The target was a YCII-related domain-containing protein from an Actinomycetes bacterium. Its site combined a helical face with neighbouring strands and loops, and the binder was a nanobody.

Target sequence: MKFMLLIYGDESAAAHATPEQMQAEGAAYEVFTQSIVASGQFLDGDPFLPTSTATTVQVRDGRTETNEGPAVKSDPQLTAYYKVEAESPEAAAEMATRVPGVHYGSIEIRPVMTFD

Starting nanobody: EVQLVESGGGLVQPGGSLRLSCAASGRDISLYDTAWFRQAPGQEREFVAGIAGRSERKLYADSVRGRFTNSRDNSKNTLYLQMNSLRAEDTAVYYCAAHFYFVVPNLYNPGSYRYWGQGTLVTVSS

Computed backbone of the complex, before any changes:
């Protein structure tokens, strides 16, 4: 089964991180990501740039509307994602407890619609 | 742990070419942002060229754009820097650097990179 792990956190904390804090967080994500690569469960995953770089586009009555920022202004912000293979929703939840950000943010687990 | 070993440096005449290699081991380098930096005597390390880990987007310093081409061969876990039209000002120790892609980096800043090679000397002299 495929799942999205959506990582929510305070993006302003990253903006104020010391070099030591950045290195420690990078090391923790390296350990987590490499563990799911080794188990064959990693499909995809990327951090996002800040929400200030987001663009929201919609078309209403044939008119394109473009706005700066995310479509949904959340607190905390959506900061990164993984796409993973796991045997069950319970296995995906266990995996989510190993994502470093779970300790200071939240991991939203979304089953991916598949036809196999 | 990622380990990086540069090779291919040497003495070359102005207008000449060199190809640098950086062999990576320990991890799949495709999950790392990677860069070449250089340091001339009495200077700070400066960014030369980079490859974003997942997107494989290539970046170049203005001073080398059009003359240098960086690349990555994931099957060999190796980075390359093809240096053409070399000039005396390209004389430096060239370093390969990497950091795990999942932290927001300044790719131009040497402080963003956790892993470094020992460097390879390039001398451009007639």
């Amino acid at each position: 089964m495929k799942f999205m792990l959506l990582i929510y956190g305070d993006e302003s904390a990253a903006a104020h991180a010391t070099p030591e804090q950045m290195q420690a967080e990078g090391a923790a994500y390296e350990v987590f990501t490499q563990s799911i690569v080794a188990s064959g469960q990693f499909l995809d995953g990327d951090p996002f740039l800040p929400t200030s770089t987001a663009t929201t586009v919609q078309v209403r009555d044939g008119r394109t509307e473009t706005n700066e920022g995310p479509a949904v202004k959340s607190d905390p912000q959506l900061t990164a994602y993984y796409k993973v293979e796991a045997e069950s929703p319970e296995a995906a939840a266990e995996m989510a407890t190993r994502v470093p950000g779970v300790h200071y943010g939240s991991i939203e687990i979304r089953p991916v619609m598949t036809f196999d | 742990e990622v380990q990086l070993v540069e090779s291919g440096g040497g003495l070359v005449q102005p207008g000449g070419s060199l190809r640098l290699s950086c062999a990576a081991s320990g991890r799949d380098i495709s999950l790392y942002d990677t860069a070449w930096f250089r340091q001339a005597p009495g200077q700070e390390r400066e960014f030369v060229a980079g490859i974003a880990g997942r997107s494989e987007r290539k970046l170049y310093a203005d001073s080398v754009r059009g003359r240098f081409t960086n690349s990555r061969d994931n099957s060999k876990n190796t980075l390359y820097l093809q240096m053409n039209s070399l000039r005396a000002e390209d004389t430096a120790v060239y370093y390969c650097a990497a950091h795990f892609y999942f932290v927001v980096p300044n790719l131009y800043n040497p402080g963003s990179y956790r892993y470094w090679g020992q460097g390879t000397l390039v001398t451009v002299s007639s």

Numbering is sequential along each chain and follows no antibody scheme. At the start, the binder's CDR3 reached from the target helix around E30 to the strand carrying G45, D46 and P47, with CDR1 beside the helix and CDR2 beside the strand. All structures and binding outcomes here were computed, and none was measured experimentally.

## Mutant 1: F100L

The binder's F100, in CDR3, lay against Y29, E30 and T33 on the target helix. The F100L complex was predicted to hold together far less tightly than the starting one. The mutant could not be placed reliably, so its contacts were unknown. Leucine probably lacked the broad, flat surface needed to cover this stretch of helix.

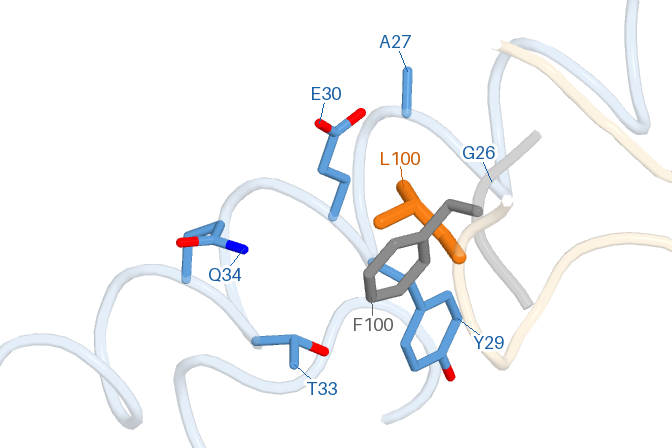
F100L, with the old side chain in gray, the new one in orange and target residues, including Y29, E30 and T33, in blue. Throughout, dashed lines are the polar contacts of just the one model drawn; some don't hold up in repeat predictions, and the text doesn't count them.

## Mutant 2: S30N and H99R

Neither S30 in the binder's CDR1 nor H99 in its CDR3 touched the target consistently. The S30N/H99R variant was predicted to bind more avidly and became the running best. Neither new residue made a lasting contact, although binder V104 settled against target M22 and binder V103 left target G26. These shifts did not clearly explain the gain, and neither mutation was tested alone.

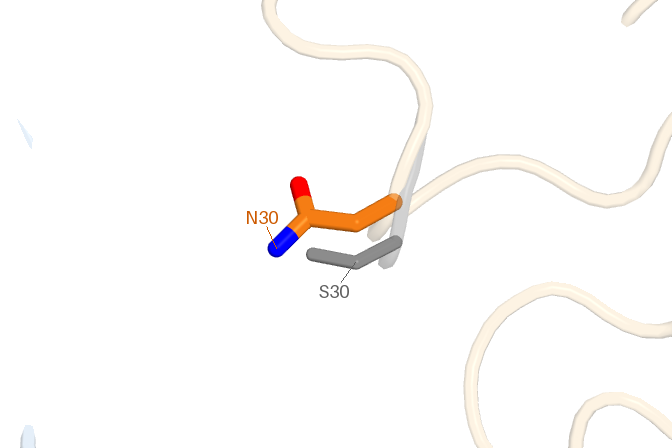
S30N, with no target residue near enough to be drawn.

## Mutant 3: Y101R

In CDR3, Y101 hydrogen-bonded to the backbone of target G45 and rested on G45 and D46. The prediction was that Y101R weakened binding greatly. Arginine kept the hydrogen bond and added a salt bridge to D46, while binder R27 and L31 gained contacts with target Q34 and F42, respectively. The ring's packing against the strand was gone, however, and charge pairing apparently could not replace it.

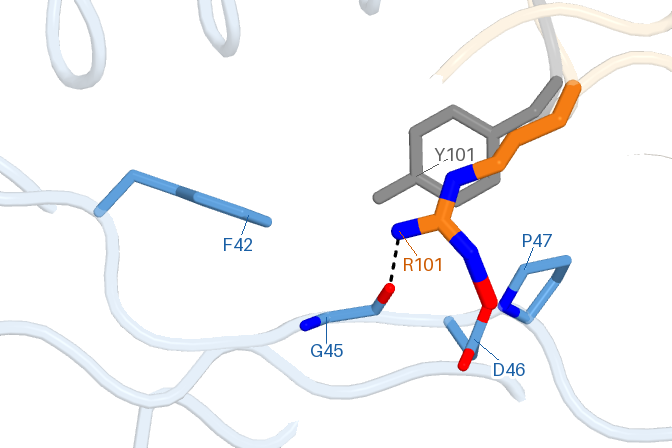
Y101R beside target F42, G45, D46 and P47.

## Mutant 4: L31W

L31, in CDR1, only grazed target Q34 and V37. In the L31W variant, the binder's modelled hold on the target was stronger, and the mutation was carried forward. Tryptophan lay against target V37 and F42, suggesting that its larger ring reached a hydrophobic patch that leucine covered poorly. Elsewhere, binder Y113 gained a backbone hydrogen bond to target Q23 and binder R114 met target A27, while binder Y32 lost a hydrogen bond to target Q34.

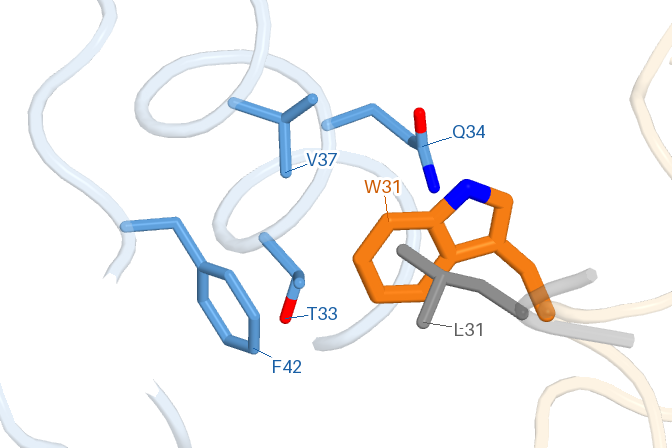
L31W beside target T33, Q34, V37 and F42.

## Mutant 5: Y32K

The next CDR1 residue, Y32, both leaned on target E30 and hydrogen-bonded to it. When Y32K was introduced into the running best, predicted binding was severely weakened. No dependable bound arrangement emerged. Lysine could in principle have paired with the glutamate, but a flexible charged chain was probably a poor substitute for a rigid ring with a well-placed hydroxyl.

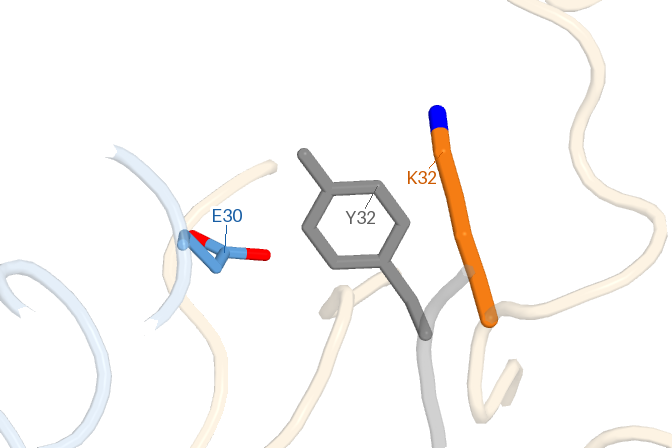
Y32K beside target E30.

## Mutant 6: W31L and R114Q

Binder W31 covered target V37 and F42, while R114, in CDR3, touched target A27. The W31L/R114Q complex was computed to be less tight than that of the running best. Leucine again only brushed target Q34 and V37, while binder Q114 hydrogen-bonded to target E30 and binder Y32 regained its bond to Q34. Since L31W alone had helped, losing the tryptophan was the likelier cause.

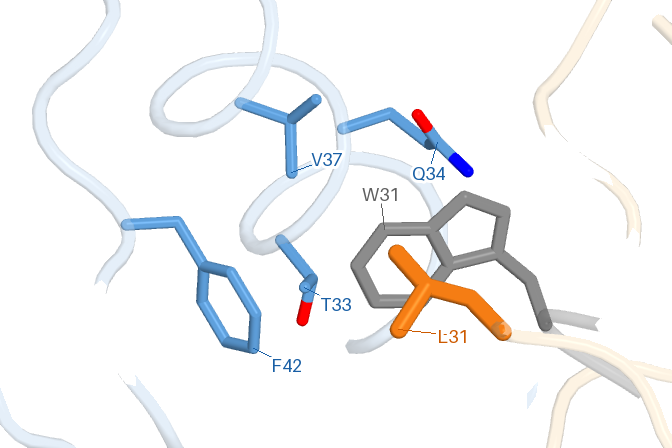
W31L with target T33, Q34, V37 and F42.

## Mutant 7: V104T and G111F

In CDR3, V104 had no persistent contact at this stage, and G111 made a backbone hydrogen bond to target Q23. The V104T/G111F variant was expected to bind about as well as the running best and was not kept. Threonine skimmed target A14, and phenylalanine preserved the backbone bond while meeting target P19. Binder R114 lost its contact with target A27. The added packing may have been too peripheral to matter, or offset by that loss.

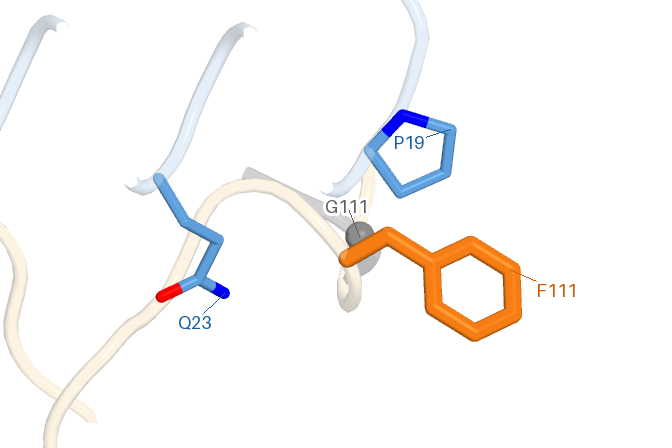
G111F beside target P19 and Q23.

## Mutant 8: F102K and Y115E

CDR3's F102 nestled among target I7, Y29, G45, D46, P47, A80 and Y82, and binder Y115 hydrogen-bonded to target E30. Together, F102K and Y115E were predicted to weaken binding sharply. The mutant's position on the target was uncertain. Burying lysine in a largely hydrophobic pocket and setting glutamate beside E30 were both plausible penalties, but their effects could not be separated.

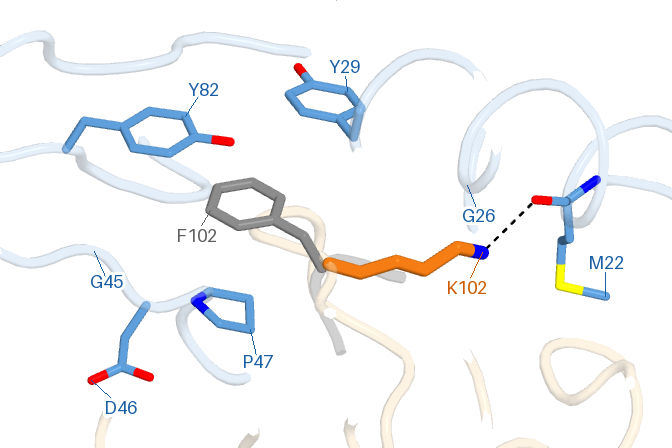
F102K among target M22, G26, Y29, G45, D46, P47 and Y82.

## Mutant 9: V104T and L107P

Neither V104 nor L107, both in CDR3, engaged the target steadily. In the V104T/L107P variant, the binder's computed hold was essentially unchanged, so the running best stood. Threonine again lightly touched target A14, and proline found no regular partner. Both positions seemed to tolerate these changes because little of the interface depended on them.

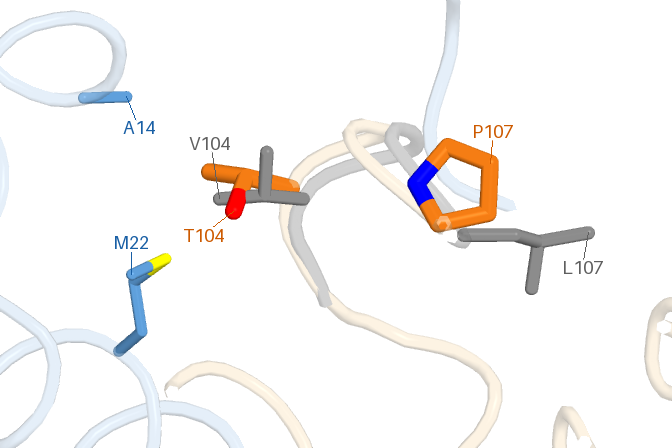
V104T and L107P with target A14 and M22.

## Mutant 10: Y101W

Binder Y101 lay along target G45, D46 and P47 and hydrogen-bonded to the G45 backbone. When Y101W was introduced into the running best, modelled binding was weakened. Tryptophan instead rested on target T33 and F42 and hydrogen-bonded to D46, which lost its salt bridge with binder R54. The bulkier ring apparently found some useful contacts but could not reproduce tyrosine's fit along the strand.

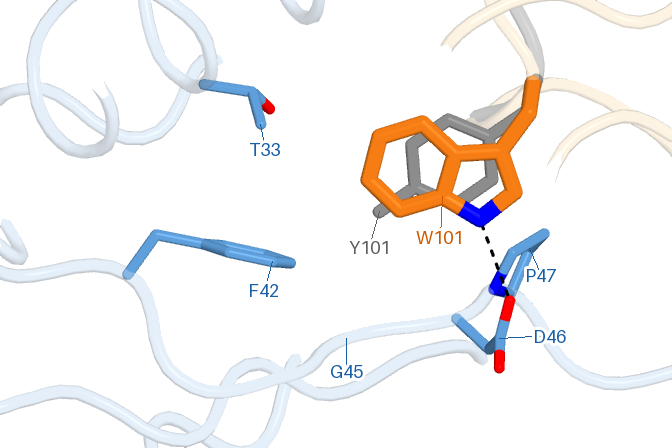
Y101W among target T33, F42, G45, D46 and P47.

## Mutant 11: R27T and R54Y

CDR1's R27 scarcely reached target E30, whereas CDR2's R54 formed salt bridges with target D44 and D46. The R27T/R54Y complex was predicted to be much looser than that of the running best. Neither replacement maintained contact with the target. Losing the charge pairing with the aspartates was the more likely cause, although R54Y was never tested alone.

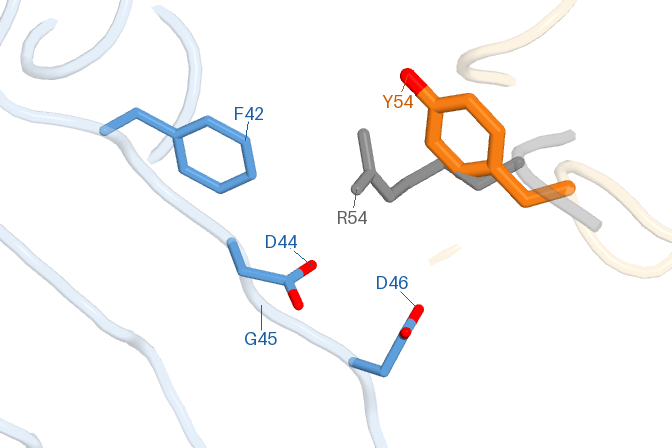
R54Y with target F42, D44, G45 and D46.

## Mutant 12: L107P

Binder L107, which had no lasting target contact, was now changed on its own. The L107P variant was expected to bind about as avidly as the running best and was not carried forward. Proline likewise stayed out of the interface, and binder Y113 lost its backbone hydrogen bond to target Q23, suggesting that this bond contributed little.

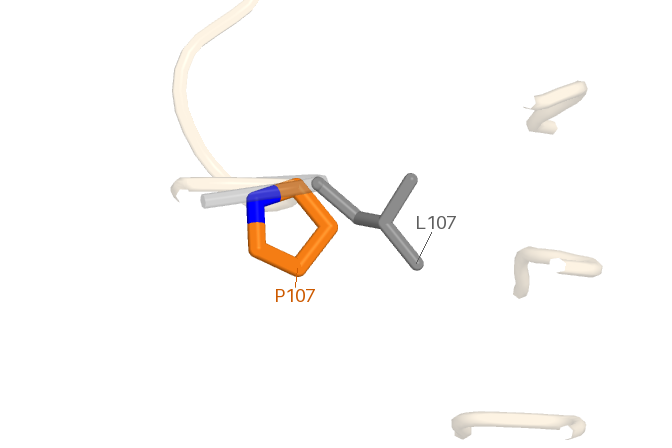
L107P, with no target residue close enough to be shown.

## Mutant 13: V103S and R114Q

In CDR3, V103 made only glancing contact with target M22, G26 and P47, and R114 sat against target A27. V103S and R114Q together were predicted to strengthen binding, and both entered the running best. Serine just brushed P47, while glutamine lay against target Q23 and hydrogen-bonded to target E30. Binder P105 also met target P50, although binder F102 lost contact with target G45 and binder Y113 lost its bond to Q23. The loop may have seated better overall, but neither mutation could be credited alone.

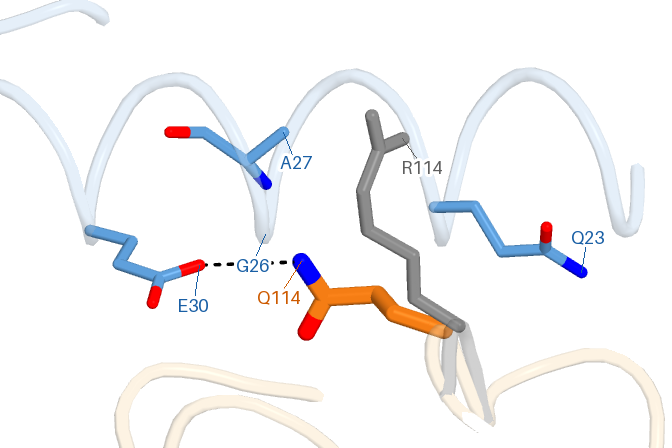
R114Q beside target Q23, G26, A27 and E30.

## Mutant 14: Y101L

Binder Y101 still covered target G45, D46 and P47 and bonded to the G45 backbone. In the Y101L variant, the binder's predicted hold was far weaker. Leucine retained only the P47 contact. Binder P105 left target P50, while binder R27 and W31 picked up target Q34 and T33, respectively. Taken with the arginine and tryptophan results, this suggested that the position needed both the backbone hydrogen bond and close packing along the strand.

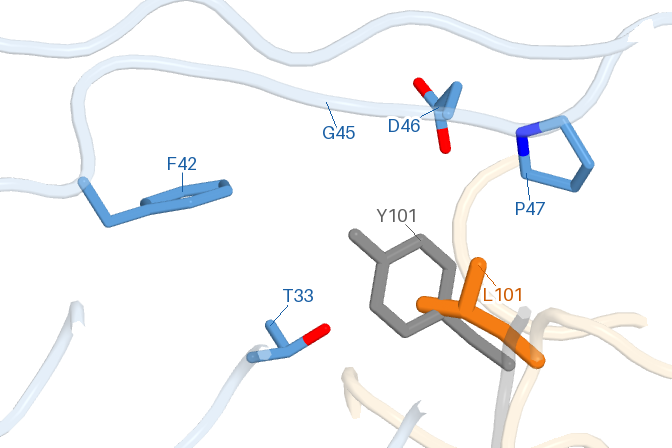
Y101L among target T33, F42, G45, D46 and P47.

## Mutant 15: F100L and Q114M

Binder F100 rested on target Y29, E30 and T33, while binder Q114 touched target Q23 and hydrogen-bonded to E30. When F100L and Q114M were introduced into the running best, computed binding fell steeply, leaving no trustworthy placement from which to read contacts. F100L had been very damaging alone and was probably enough to explain this. Methionine lacked glutamine's hydrogen-bond donor, but its own cost remained unknown.

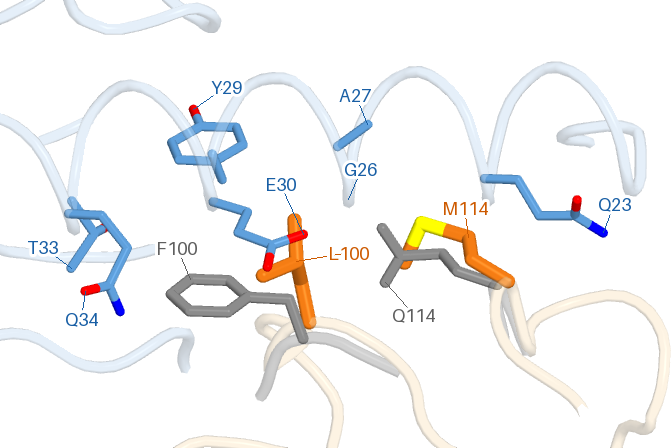
F100L and Q114M laid onto the earlier design's pose, with target residues including Q23, Y29, E30 and T33.

## What the predictions favored

The overall best was mutant 13, carrying S30N, L31W, H99R, V103S and R114Q. It was predicted to bind far better than the starting nanobody, and its interface was modelled with confidence.

Final nanobody: EVQLVESGGGLVQPGGSLRLSCAASGRDINWYDTAWFRQAPGQEREFVAGIAGRSERKLYADSVRGRFTNSRDNSKNTLYLQMNSLRAEDTAVYYCAARFYFSVPNLYNPGSYQYWGQGTLVTVSS

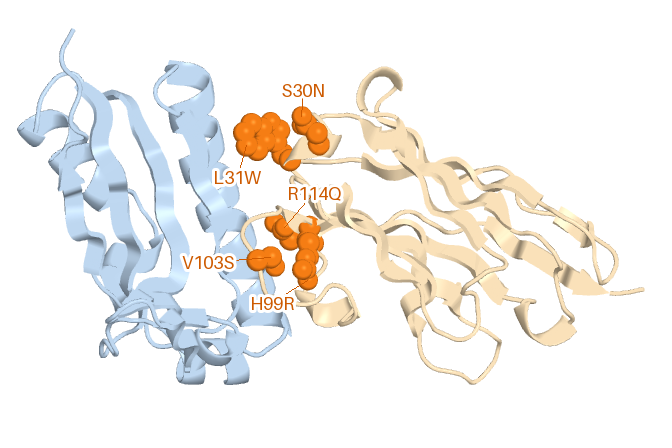
The final complex, with the target in pale blue, the binder in pale orange and the side chains that differ from the start as orange spheres.

The predictions favored an aromatic core in the binder's CDR3: phenylalanine at 100 against the helix, tyrosine at 101 along the strand, and phenylalanine at 102 in the pocket lined by target I7, Y29, A80 and Y82. Around this core, they favored a large hydrophobic ring at binder position 31 for target V37 and F42, and arginine at binder position 54 for target D44 and D46. Target E30 was well served by neutral hydrogen-bond donors, the binder's Y32, Q114 and Y115. Support for binder positions 54, 102, 114 and 115 came only from contacts and paired mutations.

The predictions argued against replacing the interface aromatics with charged residues, even beside an opposite charge. They also disfavored leucine at binder position 100 or 101, tryptophan at 101 and, probably, removing R54. Binder positions 104, 107 and 111 tolerated the mutations tried but offered no predicted gain.